The binder, an antibody Fv, covered a patch of a BrnT family toxin from Poribacteria bacterium that comprised neighbouring strands, an adjoining loop, and the last helix with its short tail. What each sequence change did was inferred from computed structures, and neither structures nor outcomes were measured.

Target sequence: MSVQWRFSWDPRKNQINIVKHHVSFSKAAKIFDGPRLEKEDTRRDYGEKRMLALGRSEGRILRVVYTRRSSSIRIISARKANTHERAEYIRRIQSF

Starting design: VH: QVQLQQSGPELVRPGVSVKISCKGSGYTFTDFNMHWVKQSHAKSLEWIGVFNPKKGKTNYNQKFKGRATMTVDKSSSTAYMELARLTSEDSAIYYCARARRLSPYNYAMDYWGQGTSVTVSS VL: DIVLTQSPASLAVSLGQRATISCRASESGWRITSAIPNWFQQKPGQPPKLLISAASNRESGVPARFIGSGSGTDFSLNIHPVEEDDTAMYFCQQLFPNEATFGGGTKLEIK

The two are predicted to dock like this:
Amino acid sequence: MSVQWRFSWDPRKNQINIVKHHVSFSKAAKIFDGPRLEKEDTRRDYGEKRMLALGRSEGRILRVVYTRRSSSIRIISARKANTHERAEYIRRIQSF
Amino acid sequence: QVQLQQSGPELVRPGVSVKISCKGSGYTFTDFNMHWVKQSHAKSLEWIGVFNPKKGKTNYNQKFKGRATMTVDKSSSTAYMELARLTSEDSAIYYCARARRLSPYNYAMDYWGQGTSVTVSS
Amino acid sequence: DIVLTQSPASLAVSLGQRATISCRASESGWRITSAIPNWFQQKPGQPPKLLISAASNRESGVPARFIGSGSGTDFSLNIHPVEEDDTAMYFCQQLFPNEATFGGGTKLEIK
Repeated sequence: MSVQWRFSWDPRKNQINIVKHHVSFSKAAKIFDGPRLEKEDTRRDYGEKRMLALGRSEGRILRVVYTRRSSSIRIISARKANTHERAEYIRRIQSF
Repeated sequence: QVQLQQSGPELVRPGVSVKISCKGSGYTFTDFNMHWVKQSHAKSLEWIGVFNPKKGKTNYNQKFKGRATMTVDKSSSTAYMELARLTSEDSAIYYCARARRLSPYNYAMDYWGQGTSVTVSS
Repeated sequence: DIVLTQSPASLAVSLGQRATISCRASESGWRITSAIPNWFQQKPGQPPKLLISAASNRESGVPARFIGSGSGTDFSLNIHPVEEDDTAMYFCQQLFPNEATFGGGTKLEIK
């Protein structure tokens, strides 16, 4: 039996993200099907633990901001990885 | 049945190189990555690097990059690690260890060589 | 870079009691997800021996009194009941596809 993540997001934030970054949250969710680099987002106190993830979706490496709920992942924002982020992902994940 | 047999002890002077061999038997050599590990006098374990014999790819711990060189001979199922410009701090036991894949992101060193003692003396 | 901090560095345990060894992962910057440590036993003059893979999976031939557990960044190896033959060094390890790190080791003695 495979483990599948459940995803949620604000549909209005998803639409804004598509216009701004050309990445839908449904495509962002695909990074959770494979290997990722992650760290805690400590840029401010959000009242909840936010995570930053680098992962691959449909041939692109994306940067996804999310929070973990009990059995689900809430996607907050997503964009293409920049050059440094992509290089780090390739160095740590893709080289073997 | 799986066995990693390493070359014998080395006693060398500072400034020279040493090349350690590790012959694998009882398994398909190219199906498993080979790692090298240093165990110093303080008993700590320090990762040196990994060789993927199927793809010919390597990755080194930054502390050893430029001094350690890992190679393989597929026809003899033998891995090699050469360490250059030796100092007394390089006196240690050096192990080879193969890596069994547990998942796409996690491995375990399931078989180790017996170790090769390297002593660097003036 | 990931750092594995083992504690204690040394412990002495009476025969038949419980020994608990902790391995805590810490990392500044990006970490690879699904990292799950392995546990090794090393007796004098021998190479390390894999005891537990993937935090909790006992390797073939390893007695049931060795129990690995934990999740996230906090993992432990429990040995209960401790036997004379358990005097050894113990190491935790994270082994990713192209990088590895070891804990500092724990010396277990029977008092």

Binder residues carry H: for the heavy chain or L: for the light chain and are numbered sequentially, not by an antibody scheme. Residues without a prefix belong to the target.

At the start, CDR-L1 lay along the target, with L:Arg31 and L:Thr33 hydrogen bonded backbone to backbone with Glu38 and Arg36, respectively. L:Trp30 rested against the strands, and CDR-H2 gathered around the terminal Phe96.

## Design 1

L:G29D + L:E99Q was predicted to impair binding, so the starting design remained the running best. L:Gly29 had grazed Glu38 and Lys39, and L:Glu99 had formed a salt bridge with Arg92. The variant could not be placed reliably, but adding an acid near Glu38 or removing the charge facing Arg92 may have been costly.

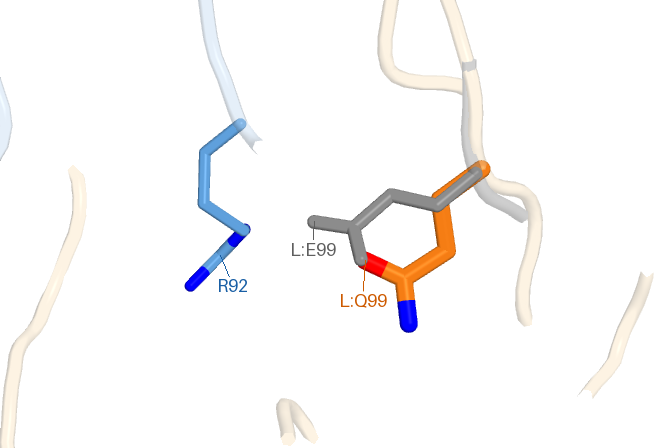
L:E99Q beside target Arg92, overlaid on the earlier pose, with the old side chain gray, the new one orange and target residues blue. Throughout, dashed lines are the polar contacts of just the one model drawn; only those that persist from model to model count as bonds in the text.

## Design 2

H:N33F + L:W30F was expected to reduce affinity and was dropped. H:Asn33 had only brushed Phe96, whereas L:Trp30 had covered a patch including Leu37, Leu52 and Leu54. A smaller ring might have covered those leucines less well, although no dependable pose emerged.

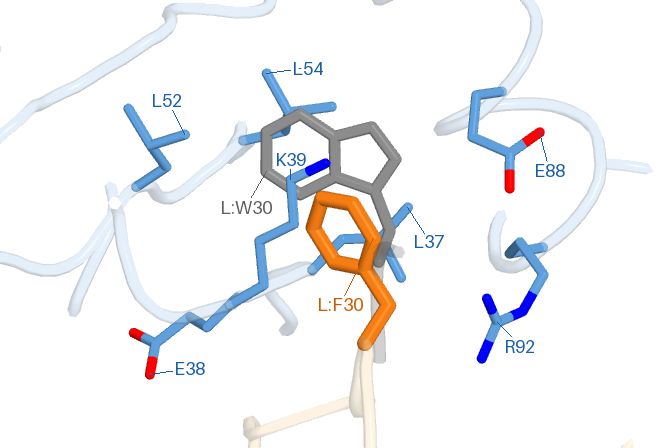
L:W30F with target Leu37, Glu38, Lys39, Leu52 and Leu54.

## Design 3

For H:N52F + H:K55W + L:G29R, the prediction was impaired binding, and the set was discarded. H:Asn52 had leaned on Phe96, while H:Lys55 and L:Gly29 had only skimmed the target. The larger side chains may have crowded the interface, but their placement was uncertain.

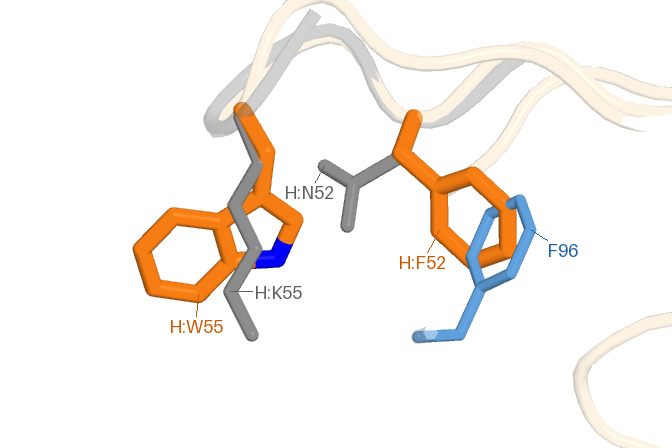
H:N52F + H:K55W near target Phe96, overlaid on the earlier pose.

## Design 4

Reduced affinity was expected from L:R31K + L:T33R + L:E99Y, which was not kept. These substitutions altered the residues paired with the target backbone and removed an acid facing Arg92. Without a reliable pose, the cause remained open.

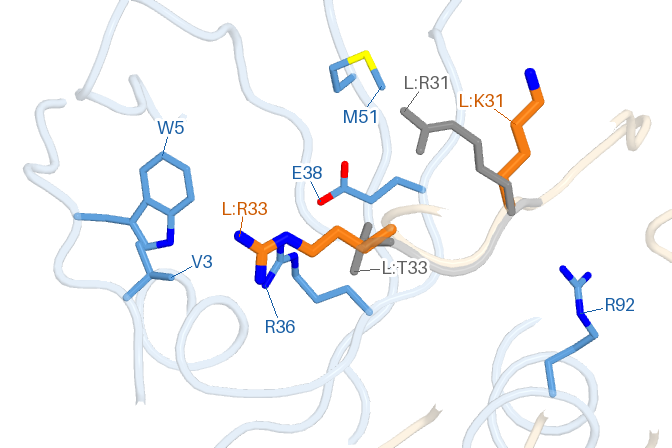
L:R31K + L:T33R with target Arg36, Glu38 and Met51.

## Design 5

L:S34H was predicted to improve binding and became the running best. The serine had made no lasting contact, whereas the histidine just reached Arg36. Its longer reach may have helped, though so light a touch explained little.

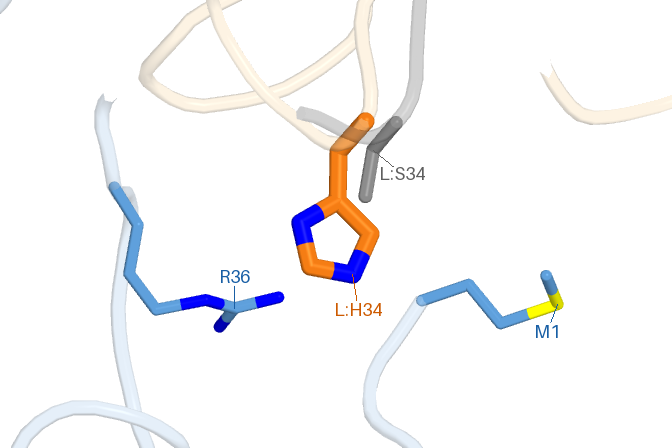
L:S34H with target Met1 and Arg36.

## Design 6

H:N52Y + L:I32L + L:N98E was expected to reduce affinity and was set aside. H:Tyr52 lost the asparagine's packing and hydrogen bond with Phe96, and H:Val50, H:Lys57 and H:Asn59 also let go of that residue. L:Glu98 lay against Arg91 instead of Phe96, and L:Leu32 no longer reached Arg92. The loosened enclosure of Phe96 was a plausible cause.

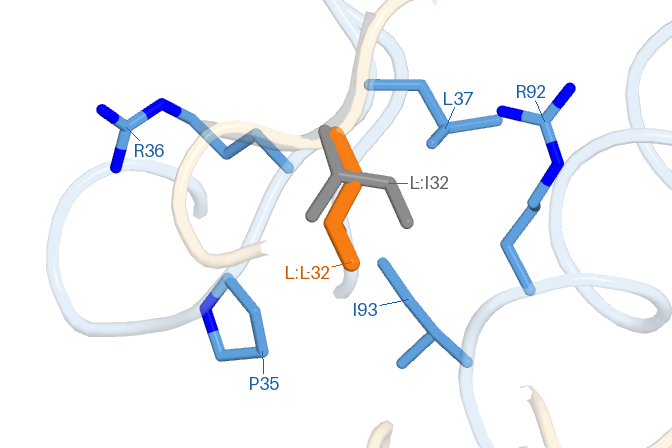
L:I32L with target Leu37, Arg92 and Ile93.

## Design 7

L:A35W left predicted binding about the same and was not adopted. Neither alanine nor tryptophan made steady contact from this CDR-L1 position, so the added bulk apparently had nothing to rest against.

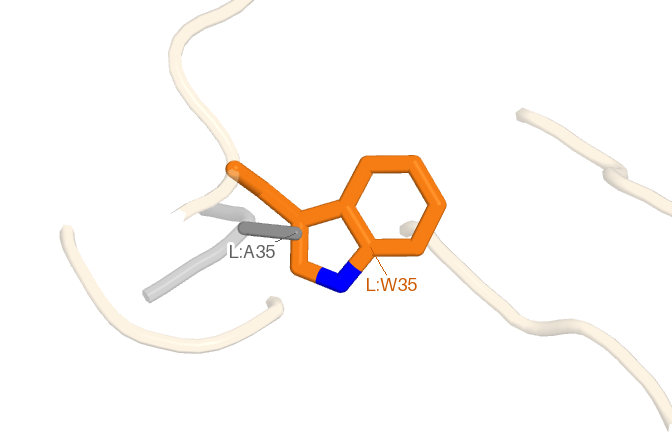
L:A35W, with no target residue near enough to draw.

## Design 8

With H:K55R, expected affinity was essentially unchanged, and the running best stood. Lysine and arginine, both long and positively charged, merely brushed Phe96.

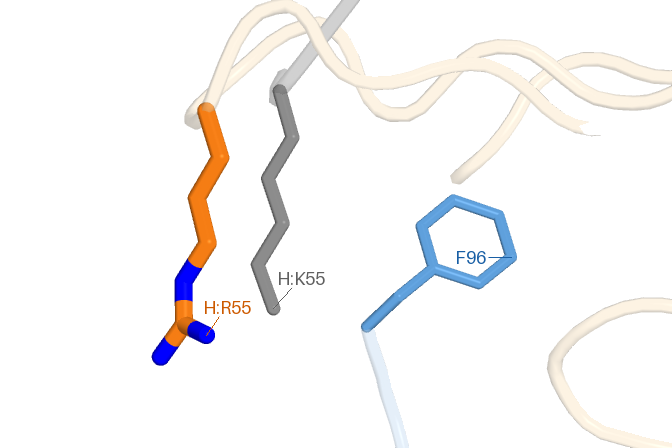
H:K55R beside target Phe96.

## Design 9

L:R31F + L:P37N + L:P97F was expected to enhance affinity, and all three were carried forward. L:Phe31 kept the backbone bond to Glu38 and added packing against Glu38, Lys39 and Met51. In CDR-L3, where proline had hardly met the target, L:Phe97 lay against Ile93, Gln94 and Ser95, and its neighbour L:Phe96 gained Pro35 and Ile93. L:Asn37, like the proline it replaced, made no steady contact. The new aromatic packing may have outweighed losses such as the salt bridge from L:Glu27 to Arg92.

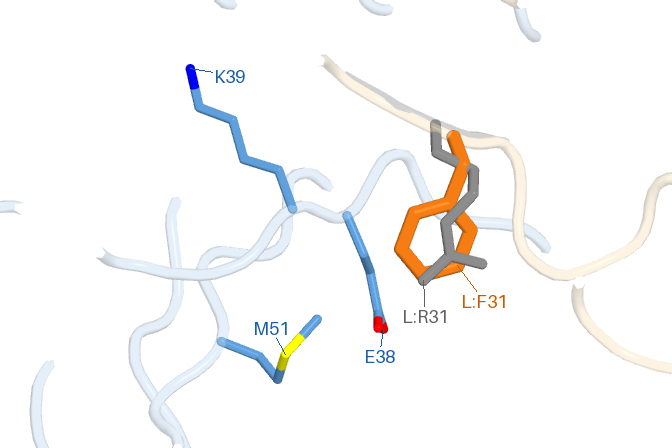
L:R31F with target Glu38, Lys39 and Met51.

## Design 10

H:Y105F + L:T33Y was predicted to impair binding severely and was rejected. H:Phe105 still rested on Pro35. L:Tyr33 kept the backbone pairing with Arg36 but lost threonine's additional hydrogen bond to that backbone. Tyrosine's hydroxyl probably sat too far out to replace it.

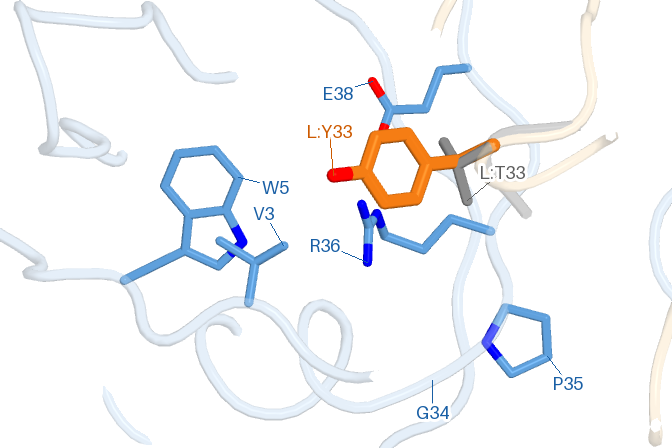
L:T33Y with target Gly34, Pro35, Arg36 and Glu38.

## Design 11

L:F31R + L:H34L made little difference to expected affinity and was not retained. L:Arg31 traded aromatic packing for a salt bridge with Glu38, while L:Leu34 touched Gly34 as well as Pro35, where the histidine had by now settled. Gains and losses may have cancelled.

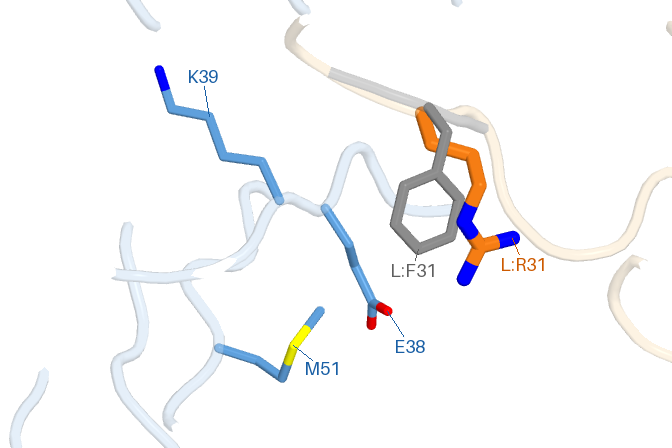
L:F31R with target Glu38, Lys39 and Met51.

## Design 12

H:V50F was expected to reduce affinity sharply, so valine stayed. It had lain against Phe96, whereas the phenylalanine found no stable contact, and H:Asn52 and L:Asn98 lost their packing on Phe96 too. The ring was probably too large for this wall of the pocket.

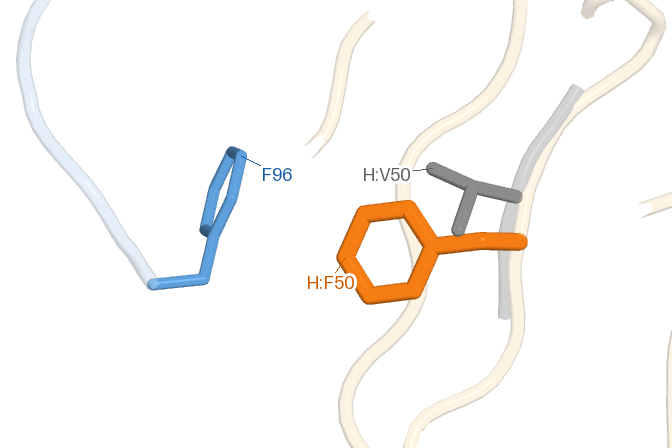
H:V50F beside target Phe96.

## Design 13

Greatly impaired binding was predicted for L:F31P + L:N98D, and neither was kept. No trustworthy pose emerged. Proline lacks an amide hydrogen and restricts the backbone, so it may have broken the pairing with Glu38. The aspartate also put a charge where L:Asn98 had touched Phe96.

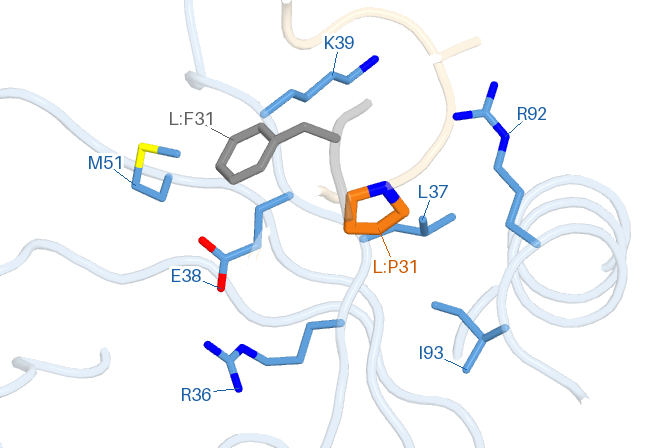
L:F31P with target Leu37, Glu38, Lys39 and Met51, overlaid on the earlier pose.

## Design 14

H:N33L + L:L95K was predicted to improve binding and became the running best. H:Leu33 lay against Phe96, as the asparagine by then had, but offered a nonpolar surface that may have suited the ring better. L:Phe97 also reached Phe96. Neither L:Leu95 nor L:Lys95 made steady contact, though an indirect contribution remained possible.

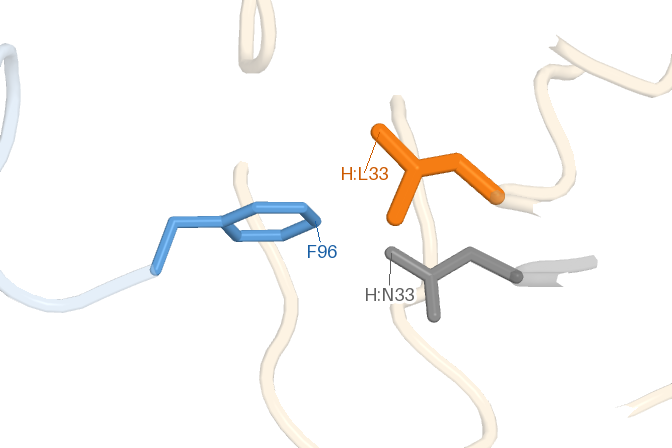
H:N33L beside target Phe96.

## Design 15

Enhanced affinity was expected from H:K55R + L:I32V, and both were carried forward. H:Arg55 now pressed against Phe96, which lysine had only grazed, and the smaller L:Val32 retained contact with Arg92 and Ile93. H:K55R alone had been neutral in design 8, so the gain may have come from the valine or from arginine's changed surroundings.

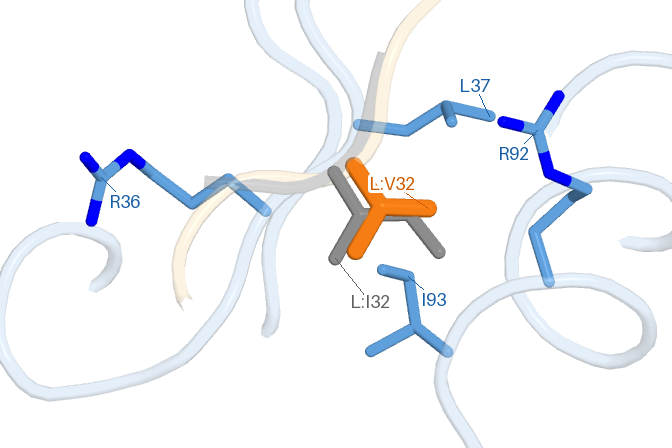
L:I32V with target Arg36, Leu37, Arg92 and Ile93.

## Design 16

H:R55K + L:F31R + L:H34W was predicted to impair binding, leaving the running best in place. L:Arg31 gave up packing on Glu38 and Met51, this time without a compensating salt bridge, and L:Asp1 lost its salt bridge to Arg92. Wider loop contact by L:Trp34 and a hydrogen bond from H:Lys55 to the Phe96 backbone apparently did not make up the difference.

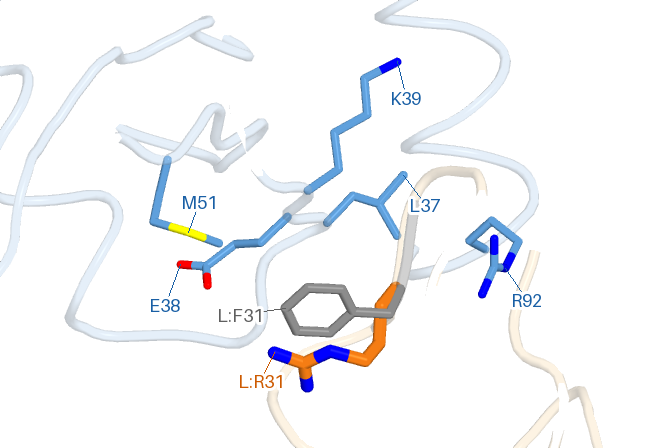
L:F31R with target Leu37, Glu38, Lys39 and Met51.

## Design 17

L:T33I was expected to reduce affinity greatly and was discarded. Isoleucine, branched like threonine but lacking its hydroxyl, preserved the backbone pairing and the packing on Arg36 and Glu38. As in design 10, the additional hydrogen bond to the Arg36 backbone disappeared, suggesting that the hydroxyl mattered.

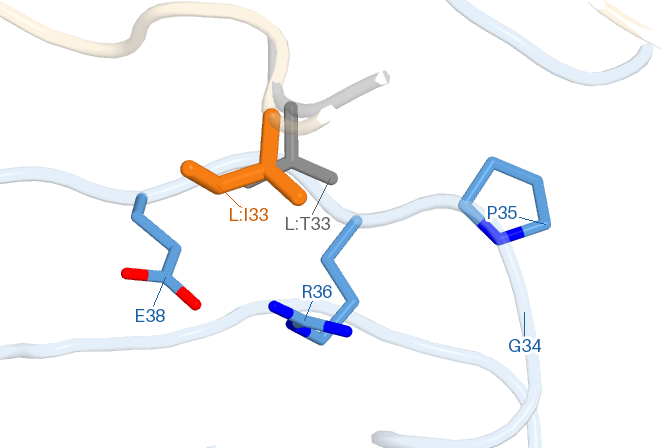
L:T33I with target Gly34, Pro35, Arg36 and Glu38.

## Design 18

L:W30Q + L:F96Q was predicted to impair binding heavily and was dropped. L:Trp30 had covered the strand leucines, and L:Phe96 had met Pro35 and Ile93. Polar, flexible glutamines probably suited these nonpolar surfaces poorly, although the variant's position could not be established.

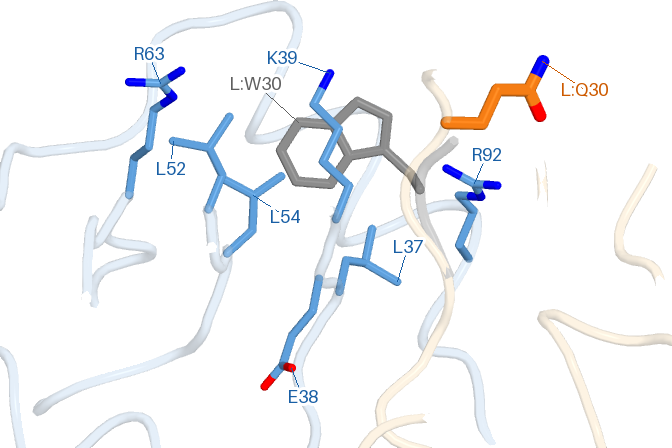
L:W30Q with target Leu37, Glu38, Lys39, Leu52 and Leu54.

## What the target wanted

Design 15 was the best overall, with a confidently modelled interface and far better predicted binding than the start. It carried H:N33L + H:K55R + L:R31F + L:I32V + L:S34H + L:P37N + L:L95K + L:P97F.

Final design: VH: QVQLQQSGPELVRPGVSVKISCKGSGYTFTDFLMHWVKQSHAKSLEWIGVFNPKRGKTNYNQKFKGRATMTVDKSSSTAYMELARLTSEDSAIYYCARARRLSPYNYAMDYWGQGTSVTVSS VL: DIVLTQSPASLAVSLGQRATISCRASESGWFVTHAINNWFQQKPGQPPKLLISAASNRESGVPARFIGSGSGTDFSLNIHPVEEDDTAMYFCQQKFFNEATFGGGTKLEIK

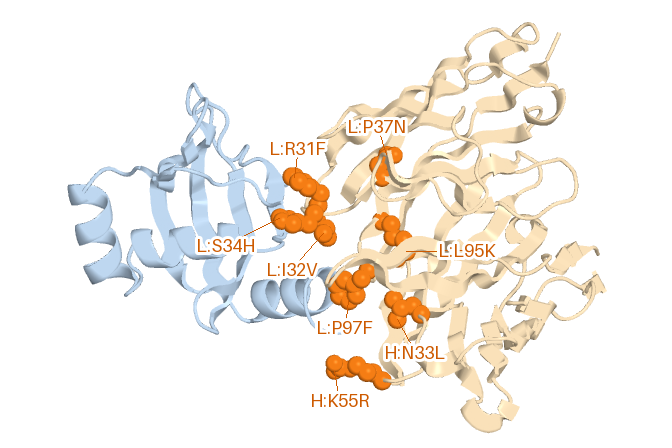
The final complex, with the target pale blue, the binder pale orange and side chains that differ from the start as orange spheres.

Along the target's strands and loop, the predictions favored a CDR-L1 backbone paired with Arg36 and Glu38, with the clearest side-chain preference being the small, hydroxyl-bearing L:Thr33. They also favored histidine over serine at L:34. Combined substitutions suggested a large aromatic at L:30 over the leucines and a compact hydrophobe at L:32. At L:31, phenylalanine was favored in combination, though arginine held level in a design where it bridged to Glu38.

At the target's tail, the predictions favored a close enclosure of Phe96, with a small hydrophobe at H:50 supported by H:Leu33, H:Asn52, H:Arg55 and L:Asn98. The best design also set the rings of L:Phe96 and L:Phe97 against Ile93 and the acid L:Glu99 against Arg92, although none of these was tested alone.

The predictions argued most directly against a bulky ring at H:50 and against losing the threonine hydroxyl at L:33. Less directly, they disfavored aromatics at H:52, proline at L:31, smaller side chains at L:30, charged replacements for L:Gly29, acids at L:98 and loss of the acid at L:99.